The target is KDK51_09080, a bacterial protein of the UPF0102 family. The sequence used here may be a single domain of it.

Target sequence: MNALGKQAEQEACRYLKKQGYQILAQNWRHHFGEIDIIAQDAQELVFVEVKSLTNSQTFDPMDHITHKKINTLRKLAQSYTSNLVKDIDQRIDIILVYCDTLPWRIDHFKDAIE

The binder is an antibody Fv, numbered sequentially along each chain. Its residues are labelled VH or VL, and all others are the target's.

Starting design: VH: QVQLQESGPGLVAPSQSLSITCTVSGFPLASYAMNWVRQPPGKGLEWLGMILTSGATFYNSALKSRLSISKDNSKSQVFLKMNSLHTDDTARYYCARISYMALKYWGQGTTVTVSS VL: DIVLTQSPASLSASVGETVTITCRASGNVRGLLAWYQQKQGKSPQLLVYYADNLVDGVPSRFSGSGSGTQYSLKINSLQPDDFGSYYCQHFRSNPTFGGGTKLEIK

The two are predicted to dock like this:
């Protein structure tokens, strides 16, 4: 992950904390992939994909996300939750971080993947 | 339950402005991008624009000069304004919420007729 | 804006047939494509998102497929309730709609 991508993840974590989320893990790895951020939003477990973008003047919310990545995120979320003692509601969110503005703009898409 | 309800003027004269309000409930407006879509009688769906959680707005390129979208998160309301109306702006106007990077939830729409 | 071209514009088919509606994009939409059904006088209903993910509650006889610039919605074993209009929409950029396909049952 390049320096810009790492900064974007840090900004996403800062944004989520400001919104009241508890950060549980960053860059959580499994043998078939990784999740950028795992957080808790009240009673809900939230798996977050972070995308850094450099053109805030165009709407491009899913640049570089693929059908394979979506399926991998679902499998990773299921793998994480299968190790938990209790049933907990979960969702997968996408956070877009626009690095071409000051301050950096965050667009948060809750429930981006079913 | 997610609900969206459009409220508009019904009948508007040409050259005037259109203002439509979408009132939402069952979710915090601050957390979701909102879209406006219209459908002229007997014709297809036309995307008009959106407002993102950041407040950033994007518009259909052909209509951009006439459109303005804003919102008031504390009132759970999204606003569409369209200027310089023509008779071919007659349509049913919908608001819709993004889920799954698609328009999962739609209002019932409100019909606006532009006629003298 | 990316232009979506649906074909056919209208289609007549019999109950029990399999039909396919296509959506061609003027640029790569990277699977960020949704399909909607709209019955007369009603709001559109989401059927498929991310090209091939079926919304909960949509009958399994509906399926989406495609990648890049070419996408399809397939309806197996057509039922009378499937009469209506179908639209594709992309989310790669400004999320424009296709022109629609009117499905009429013979």
């Amino acid at each position: 992950m390049n320096a810009l991508g790492k900064q974007a993840e840090q900004e996403a974590c800062r944004y989520l904390k400001k919104q009241g989320y508890q950060i549980l893990a960053q860059n959580w790895r499994h043998h078939f992939g990784e999740i950028d951020i795992i957080a808790q939003d009240a009673q809900e477990l939230v798996f977050v994909e972070v995308k850094s973008l450099t053109n805030s003047q165009t709407f491009d919310p899913m640049d570089h996300i693929t059908h394979k990545k979506i399926n991998t995120l679902r499998k990773l979320a299921q793998s994480y939750t299968s190790n938990l003692v209790k049933d907990i509601d979960q969702r997968i969110d996408i956070i877009l971080v626009y690095c071409d503005t000051l301050p950096w703009r965050i667009d948060h898409f809750k429930d981006a993947i079913e | 339950q997610v609900q969206l309800q459009e409220s508009g003027p019904g009948l508007v004269a040409p050259s005037q402005s259109l203002s439509i309000t979408c009132t939402v409930s069952g979710f915090p407006l601050a957390s979701y991008a909102m879209n406006w879509v219209r459908q002229p009688p007997g014709k297809g769906l036309e995307w008009l624009g959106m407002i993102l959680t950041s407040g950033a707005t994007f518009y259909n390129s052909a209509l951009k000069s006439r459109l303005s979208i804003s919102k008031d998160n504390s009132k759970s309301q999204v606003f569409l304004k369209m200027n310089s109306l023509h008779t071919d702006d007659t349509a049913r106007y919908y608001c819709a919420r993004i889920s799954y990077m698609a328009l999962k939830y739609w209002g019932q729409g409100t019909t606006v007729t532009v006629s003298s | 804006d990316i232009v979506l071209t649906q074909s056919p514009a209208s289609l007549s088919a019999s109950v029990g047939e399999t039909v396919t509606i296509t959506c061609r994009a003027s640029g790569n939409v990277r699977g960020l494509l949704a399909w909607y059904q709209q019955k007369q006088g009603k709001s559109p209903q989401l059927l498929v998102y991310y090209a091939d993910n079926l919304v909960d509650g949509v009958p399994s006889r509906f399926s989406g497929s495609g990648s890049g610039t070419q996408y399809s919605l397939k309806i197996n074993s057509l039922q009378p309730d499937d009469f209506g209009s179908y639209y594709c929409q992309h989310f790669r950029s400004n999320p424009t709609f296709g022109g629609g396909t009117k499905l009429e049952i013979k």

The site spans a loop from S56 to D63, helical residues H67, I70 and R74, and a strand from R105 to F109 with the tail running on to E114. All structures and binding changes here come from computation, with nothing measured in the lab. Each variant is compared with the parent sequence, the best design up to that point.

## Variant 1: VH S54R

VH S54, in CDR-H2, rests against R105 and hydrogen-bonds to D107 through both side chain and backbone. There is reason to expect that S54R makes binding much weaker. No reliable pose emerges. Arginine probably crowds a spot suited to serine and brings positive charge close to R105.

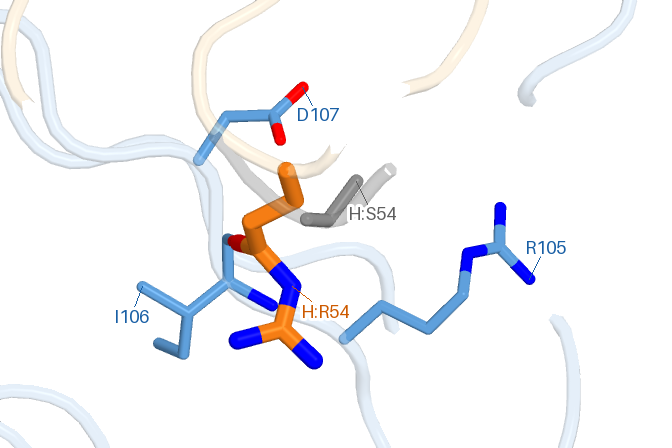
VH S54R is shown near R105, I106 and D107, with the old side chain gray, the new one orange and target residues blue. Only one of the repeated predictions is pictured each time, with dashes for its possible hydrogen bonds; the text goes by what most predictions agree on, which may be fewer bonds.

## Variant 2: VH S31D

VH S31, in CDR-H1, lies against K110 and hydrogen-bonds to it. Our model suggests that S31D hardly affects recognition of the target. A salt bridge replaces the hydrogen bond, perhaps an even trade. The parent sequence stays.

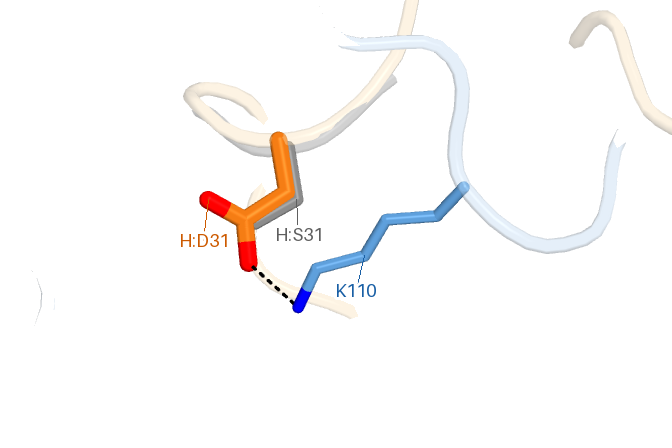
VH S31D is shown beside K110.

## Variant 3: VL S93F

VL S93, in CDR-L3, only grazes F59. The predicted binding verdict for S93F is an improvement, and the mutation is carried forward. VL F93 lies against D60 and makes a backbone-to-backbone hydrogen bond with F59. VL R92 also settles against D60, while VL D52 loses its hydrogen bond to H67. The larger side chain may help seat CDR-L3 on the target loop.

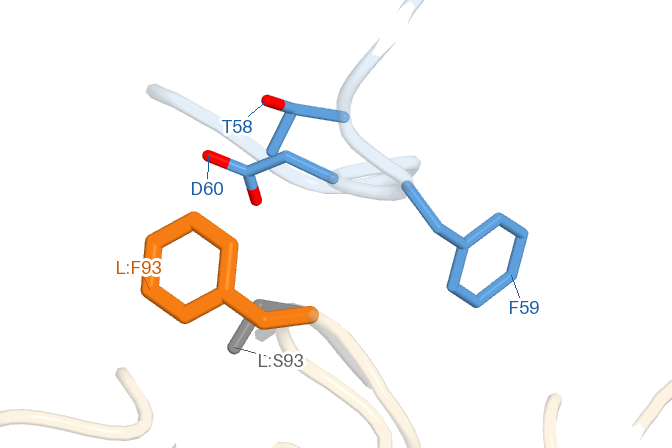
VL S93F is shown with T58, F59 and D60.

## Variant 4: VL R30L

VL R30, in CDR-L1, forms a salt bridge with D63. Predicted binding deteriorates sharply after R30L, and the complex cannot be placed with confidence. Leucine cannot pair with an acid, so the lost charge is a likely cause.

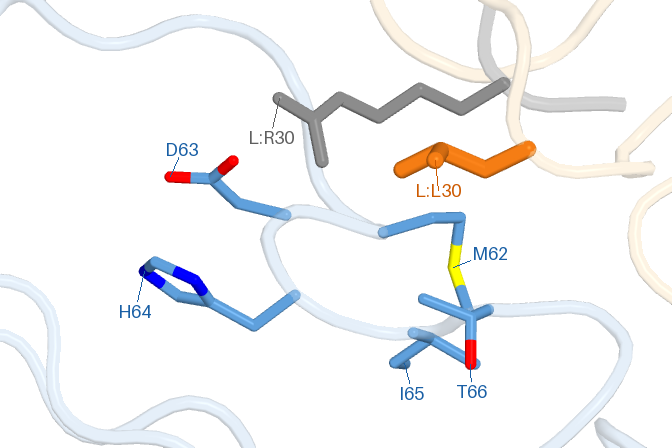
VL R30L is shown with the target stretch from M62 to T66.

## Variant 5: VH Y32Q and VL R30H

VH Y32 leans on K110, and VL R30 pairs with D63. The binder bearing both mutations is expected to stick far less well than the parent sequence. Its pose is uncertain. Short, mostly neutral histidine may be a poor substitute for arginine, though losing the tyrosine could also matter.

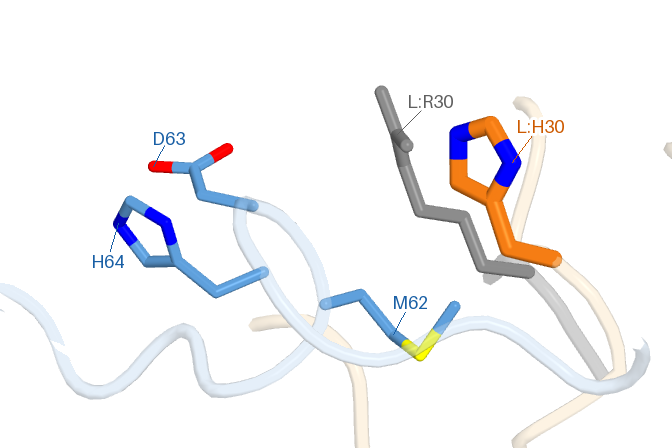
VL R30H is shown near M62, D63 and H64.

## Variant 6: VH S54D and VH A56T

Both original residues touch R105, and VH S54 also hydrogen-bonds to D107. When these mutations enter the parent sequence, modelled binding is greatly weakened, with no dependable pose. Aspartate may repel D107, or threonine may crowd R105; the effects cannot be separated.

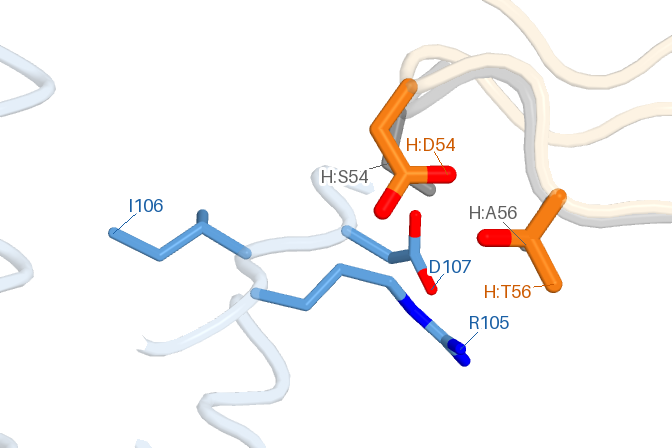
VH S54D and A56T are laid onto the earlier pose near R105, I106 and D107.

## Variant 7: VL R30Q and VL F93I

VL R30 pairs with D63, while VL F93 contacts F59 and D60. There is reason to expect that these mutations make binding much weaker. The model finds no convincing arrangement. Glutamine removes the charge at VL 30 again, and branched isoleucine may fit the loop less well than phenylalanine.

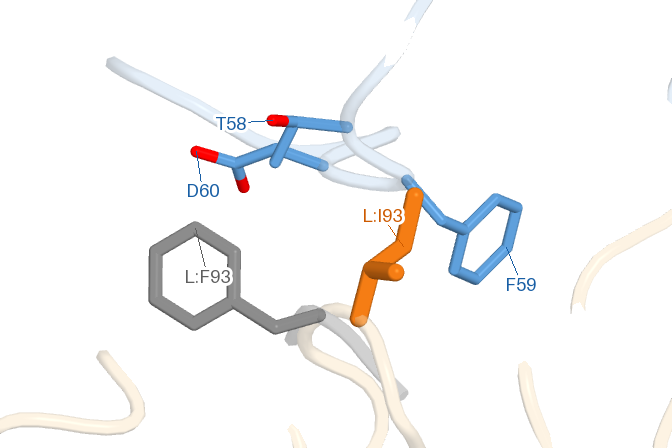
VL F93I is laid onto the earlier pose beside T58, F59 and D60.

## Variant 8: VH T53Y

VH T53, in CDR-H2, hydrogen-bonds to the backbone of H108. Our model suggests that T53Y severely hinders recognition, leaving the pose unresolved. Tyrosine carries its hydroxyl much farther out, so it probably cannot reproduce threonine's bond to the strand.

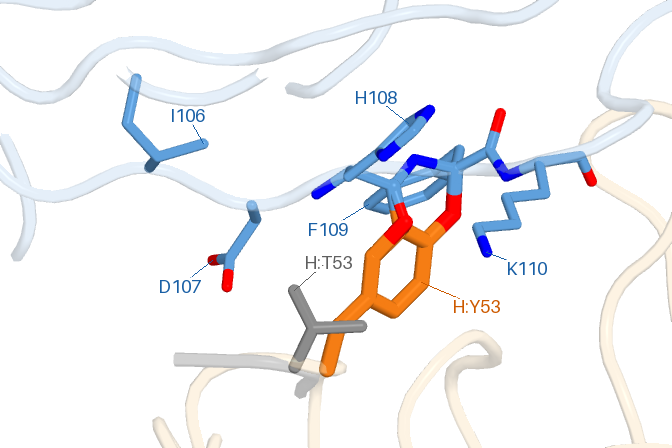
VH T53Y is shown along the target stretch from I106 to K110.

## Variant 9: VL L32Y

VL L32, in CDR-L1, sits against M62. The computed verdict for L32Y is much worse binding. No trustworthy pose is available to inspect, but the aromatic ring may be too large for the space beside M62.

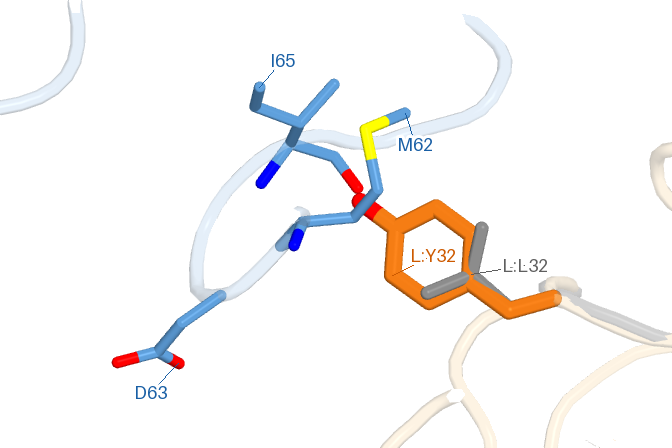
VL L32Y is laid onto the earlier pose near M62, D63 and I65.

## Variant 10: VH Y32R and VL D52E

VH Y32 contacts K110, while VL D52, in CDR-L2, just brushes H67. Predicted binding falls steeply after these mutations, and the placement is unreliable. Arginine beside K110 could be repelled, although the longer acid at VL 52 may contribute.

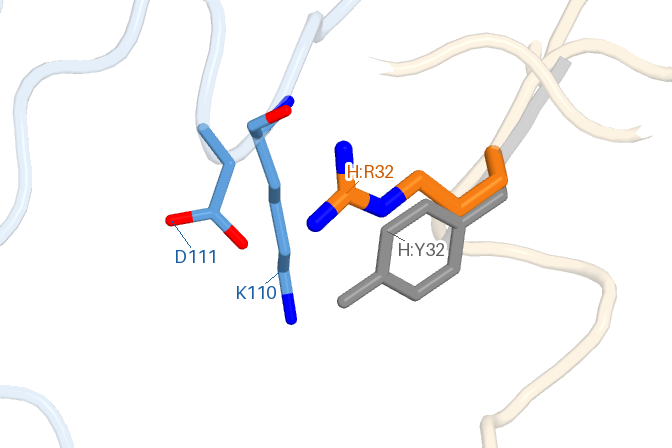
VH Y32R is laid onto the earlier pose near K110 and D111.

## Variant 11: VH S54A and VL L32M

VH S54 bonds to D107 and touches R105, and VL L32 meets M62. This variant is expected to stick far less well than the parent sequence, and it has no well-defined pose. Alanine adds neither bulk nor charge, which hints that the serine hydroxyl itself matters, but the methionine could share the blame.

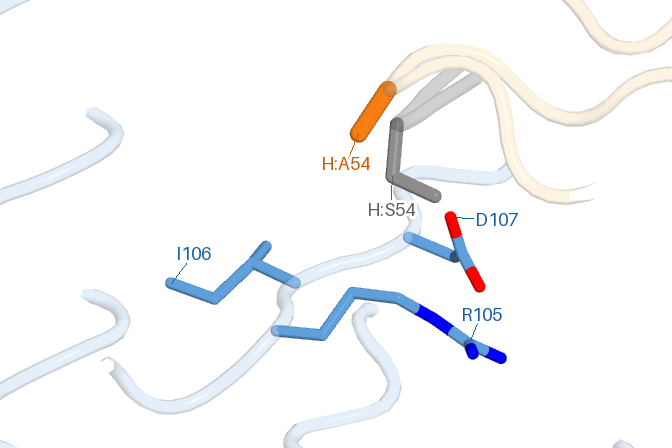
VH S54A is laid onto the earlier pose near R105, I106 and D107.

## Variant 12: VH S99T and VL D56N

VH S99, in CDR-H3, makes only glancing contact with D111. VL D56, in CDR-L2, holds a negative charge close to E114. With both mutations introduced, modelled binding improves, and both are kept. The new residues only skim D111 and E114, respectively, while framework residue VL Y49 gains a hydrogen bond to R74. Relief of charge repulsion is a plausible reason, though neither mutation is tested alone.

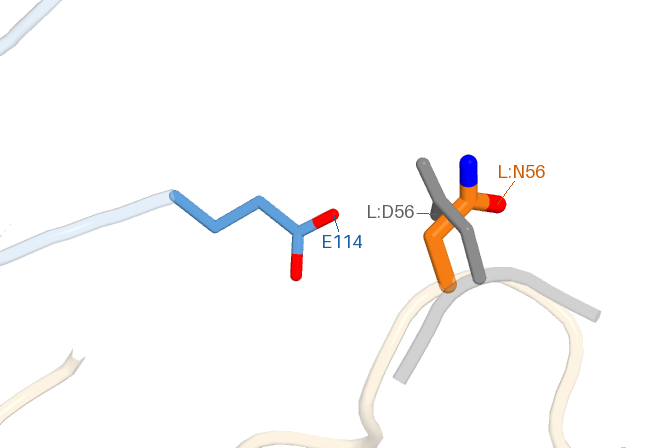
VL D56N is shown beside E114.

## Variant 13: VH Y100A

VH Y100, in CDR-H3, lies against I113 and E114 and makes a backbone-to-backbone hydrogen bond with D111. There is reason to expect that Y100A makes binding stronger, so it joins the parent sequence. Alanine gives up I113 but keeps the backbone bond and the E114 contact, and VH K104 gains a salt bridge with E114. Removing the ring may give those charges room to meet.

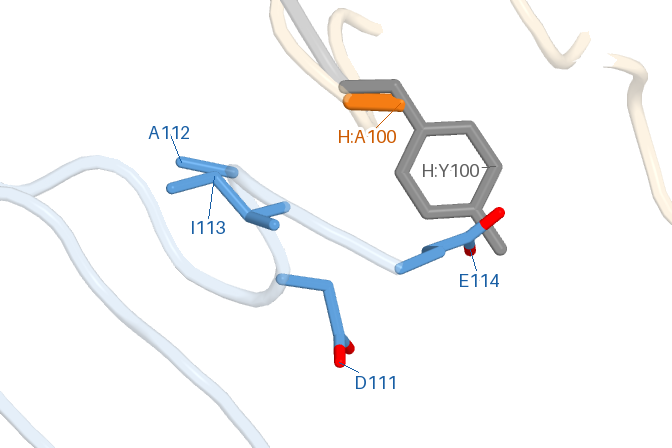
VH Y100A is shown with D111, A112, I113 and E114.

## Variant 14: VH T53I and VL D52S

VH T53 bonds to the H108 backbone, and VL D52 scarcely reaches H67. Our model suggests that these mutations strongly hinder recognition. VH I53 lies against D107 and H108 and bonds to D107 through its backbone, but the H108 hydrogen bond is gone. VL S52 remains marginal, and VH M101 gains contact with M62. As with T53Y, losing threonine's hydroxyl is a likely cost, though it is not isolated here.

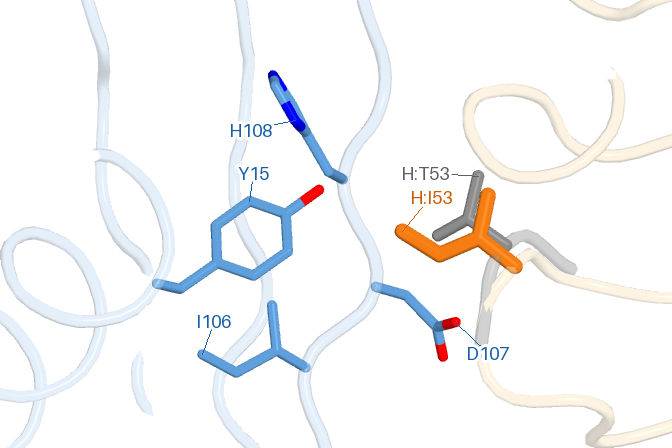
VH T53I is shown with Y15, I106, D107 and H108.

## Variant 15: VH F58Y and VH A100Y

VH F58, in CDR-H2, rests on T58 and F59. VH A100 bonds to the D111 backbone and touches E114. The predicted verdict for this pair is worse binding. VH Y58 adds hydrogen bonds to R105 and the S56 backbone, VH Y100 adds one to E114, and VH L52 reaches F109. However, the salt bridge from VH K104 to E114 disappears. That fits the idea that the restored ring obstructs it, although F58Y may also play a part.

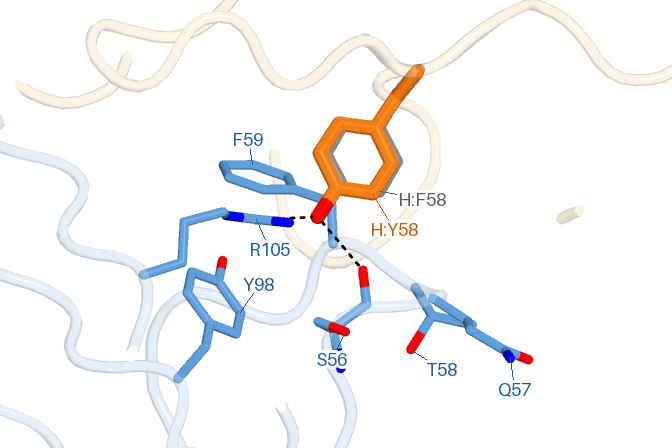
VH F58Y is shown with S56, Q57, T58, F59, Y98 and R105.

## Variant 16: VH S31D and VL L32N

VH S31 hydrogen-bonds to K110, and VL L32 contacts M62. Predicted binding improves after these mutations, and both are retained. VH D31 forms a salt bridge with K110, and VL N32 still touches M62. Contacts also appear from VH F58 to Q57, VH M101 to M62 and VL P95 to F59. S31D alone was neutral in an earlier background, so the gain may come from L32N or the combination. The contacts do not settle which.

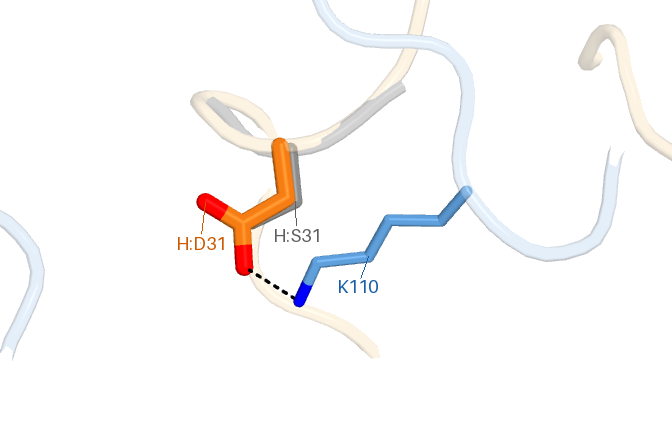
VH S31D is shown next to K110.

## The best design

Variant 16 is the best overall, with a confidently modelled interface and predicted binding far better than at the start. It carries VH S31D, S99T and Y100A, and VL L32N, D56N and S93F.

Final design: VH: QVQLQESGPGLVAPSQSLSITCTVSGFPLADYAMNWVRQPPGKGLEWLGMILTSGATFYNSALKSRLSISKDNSKSQVFLKMNSLHTDDTARYYCARITAMALKYWGQGTTVTVSS VL: DIVLTQSPASLSASVGETVTITCRASGNVRGNLAWYQQKQGKSPQLLVYYADNLVNGVPSRFSGSGSGTQYSLKINSLQPDDFGSYYCQHFRFNPTFGGGTKLEIK

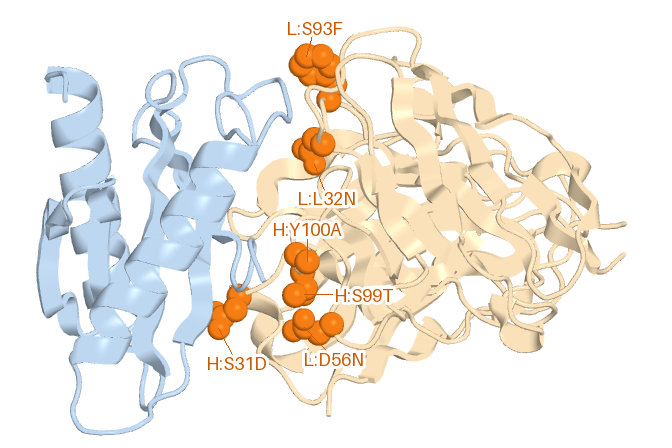
The final complex is shown with the target pale blue, the binder pale orange and side chains that differ from the start as orange spheres.

## What this target wants

Along the target strand, the predictions favor small hydroxyl side chains: VH T53 for the H108 backbone and VH S54 for D107. Every variant replacing either does much worse. At K110, they accept serine or aspartate at VH 31 and support keeping VH Y32, though its replacements are only tested alongside other mutations.

The target loop takes largely hydrophobic partners. VH M50, L52 and F58 and VL P95 surround F59, VH M101 covers P61, M62 and F109, and VL F93 lies against D60, which pairs with VL R92. The predictions also favor keeping VL R30, even though its D63 salt bridge is absent from the final model. Beside M62, leucine or asparagine suits VL 32. At the helix, VL Y50 meets I70, VL D52 bonds to H67, and VL Y49 and N53 bond to R74.

Near E114, the predictions favor a small residue at VH 100, a lysine at VH 104 and probably a neutral residue at VL 56. They argue against bulky rings at VH 53, VH 100 and VL 32, against placing like charges together, and against assuming that extra hydrogen bonds make a better design.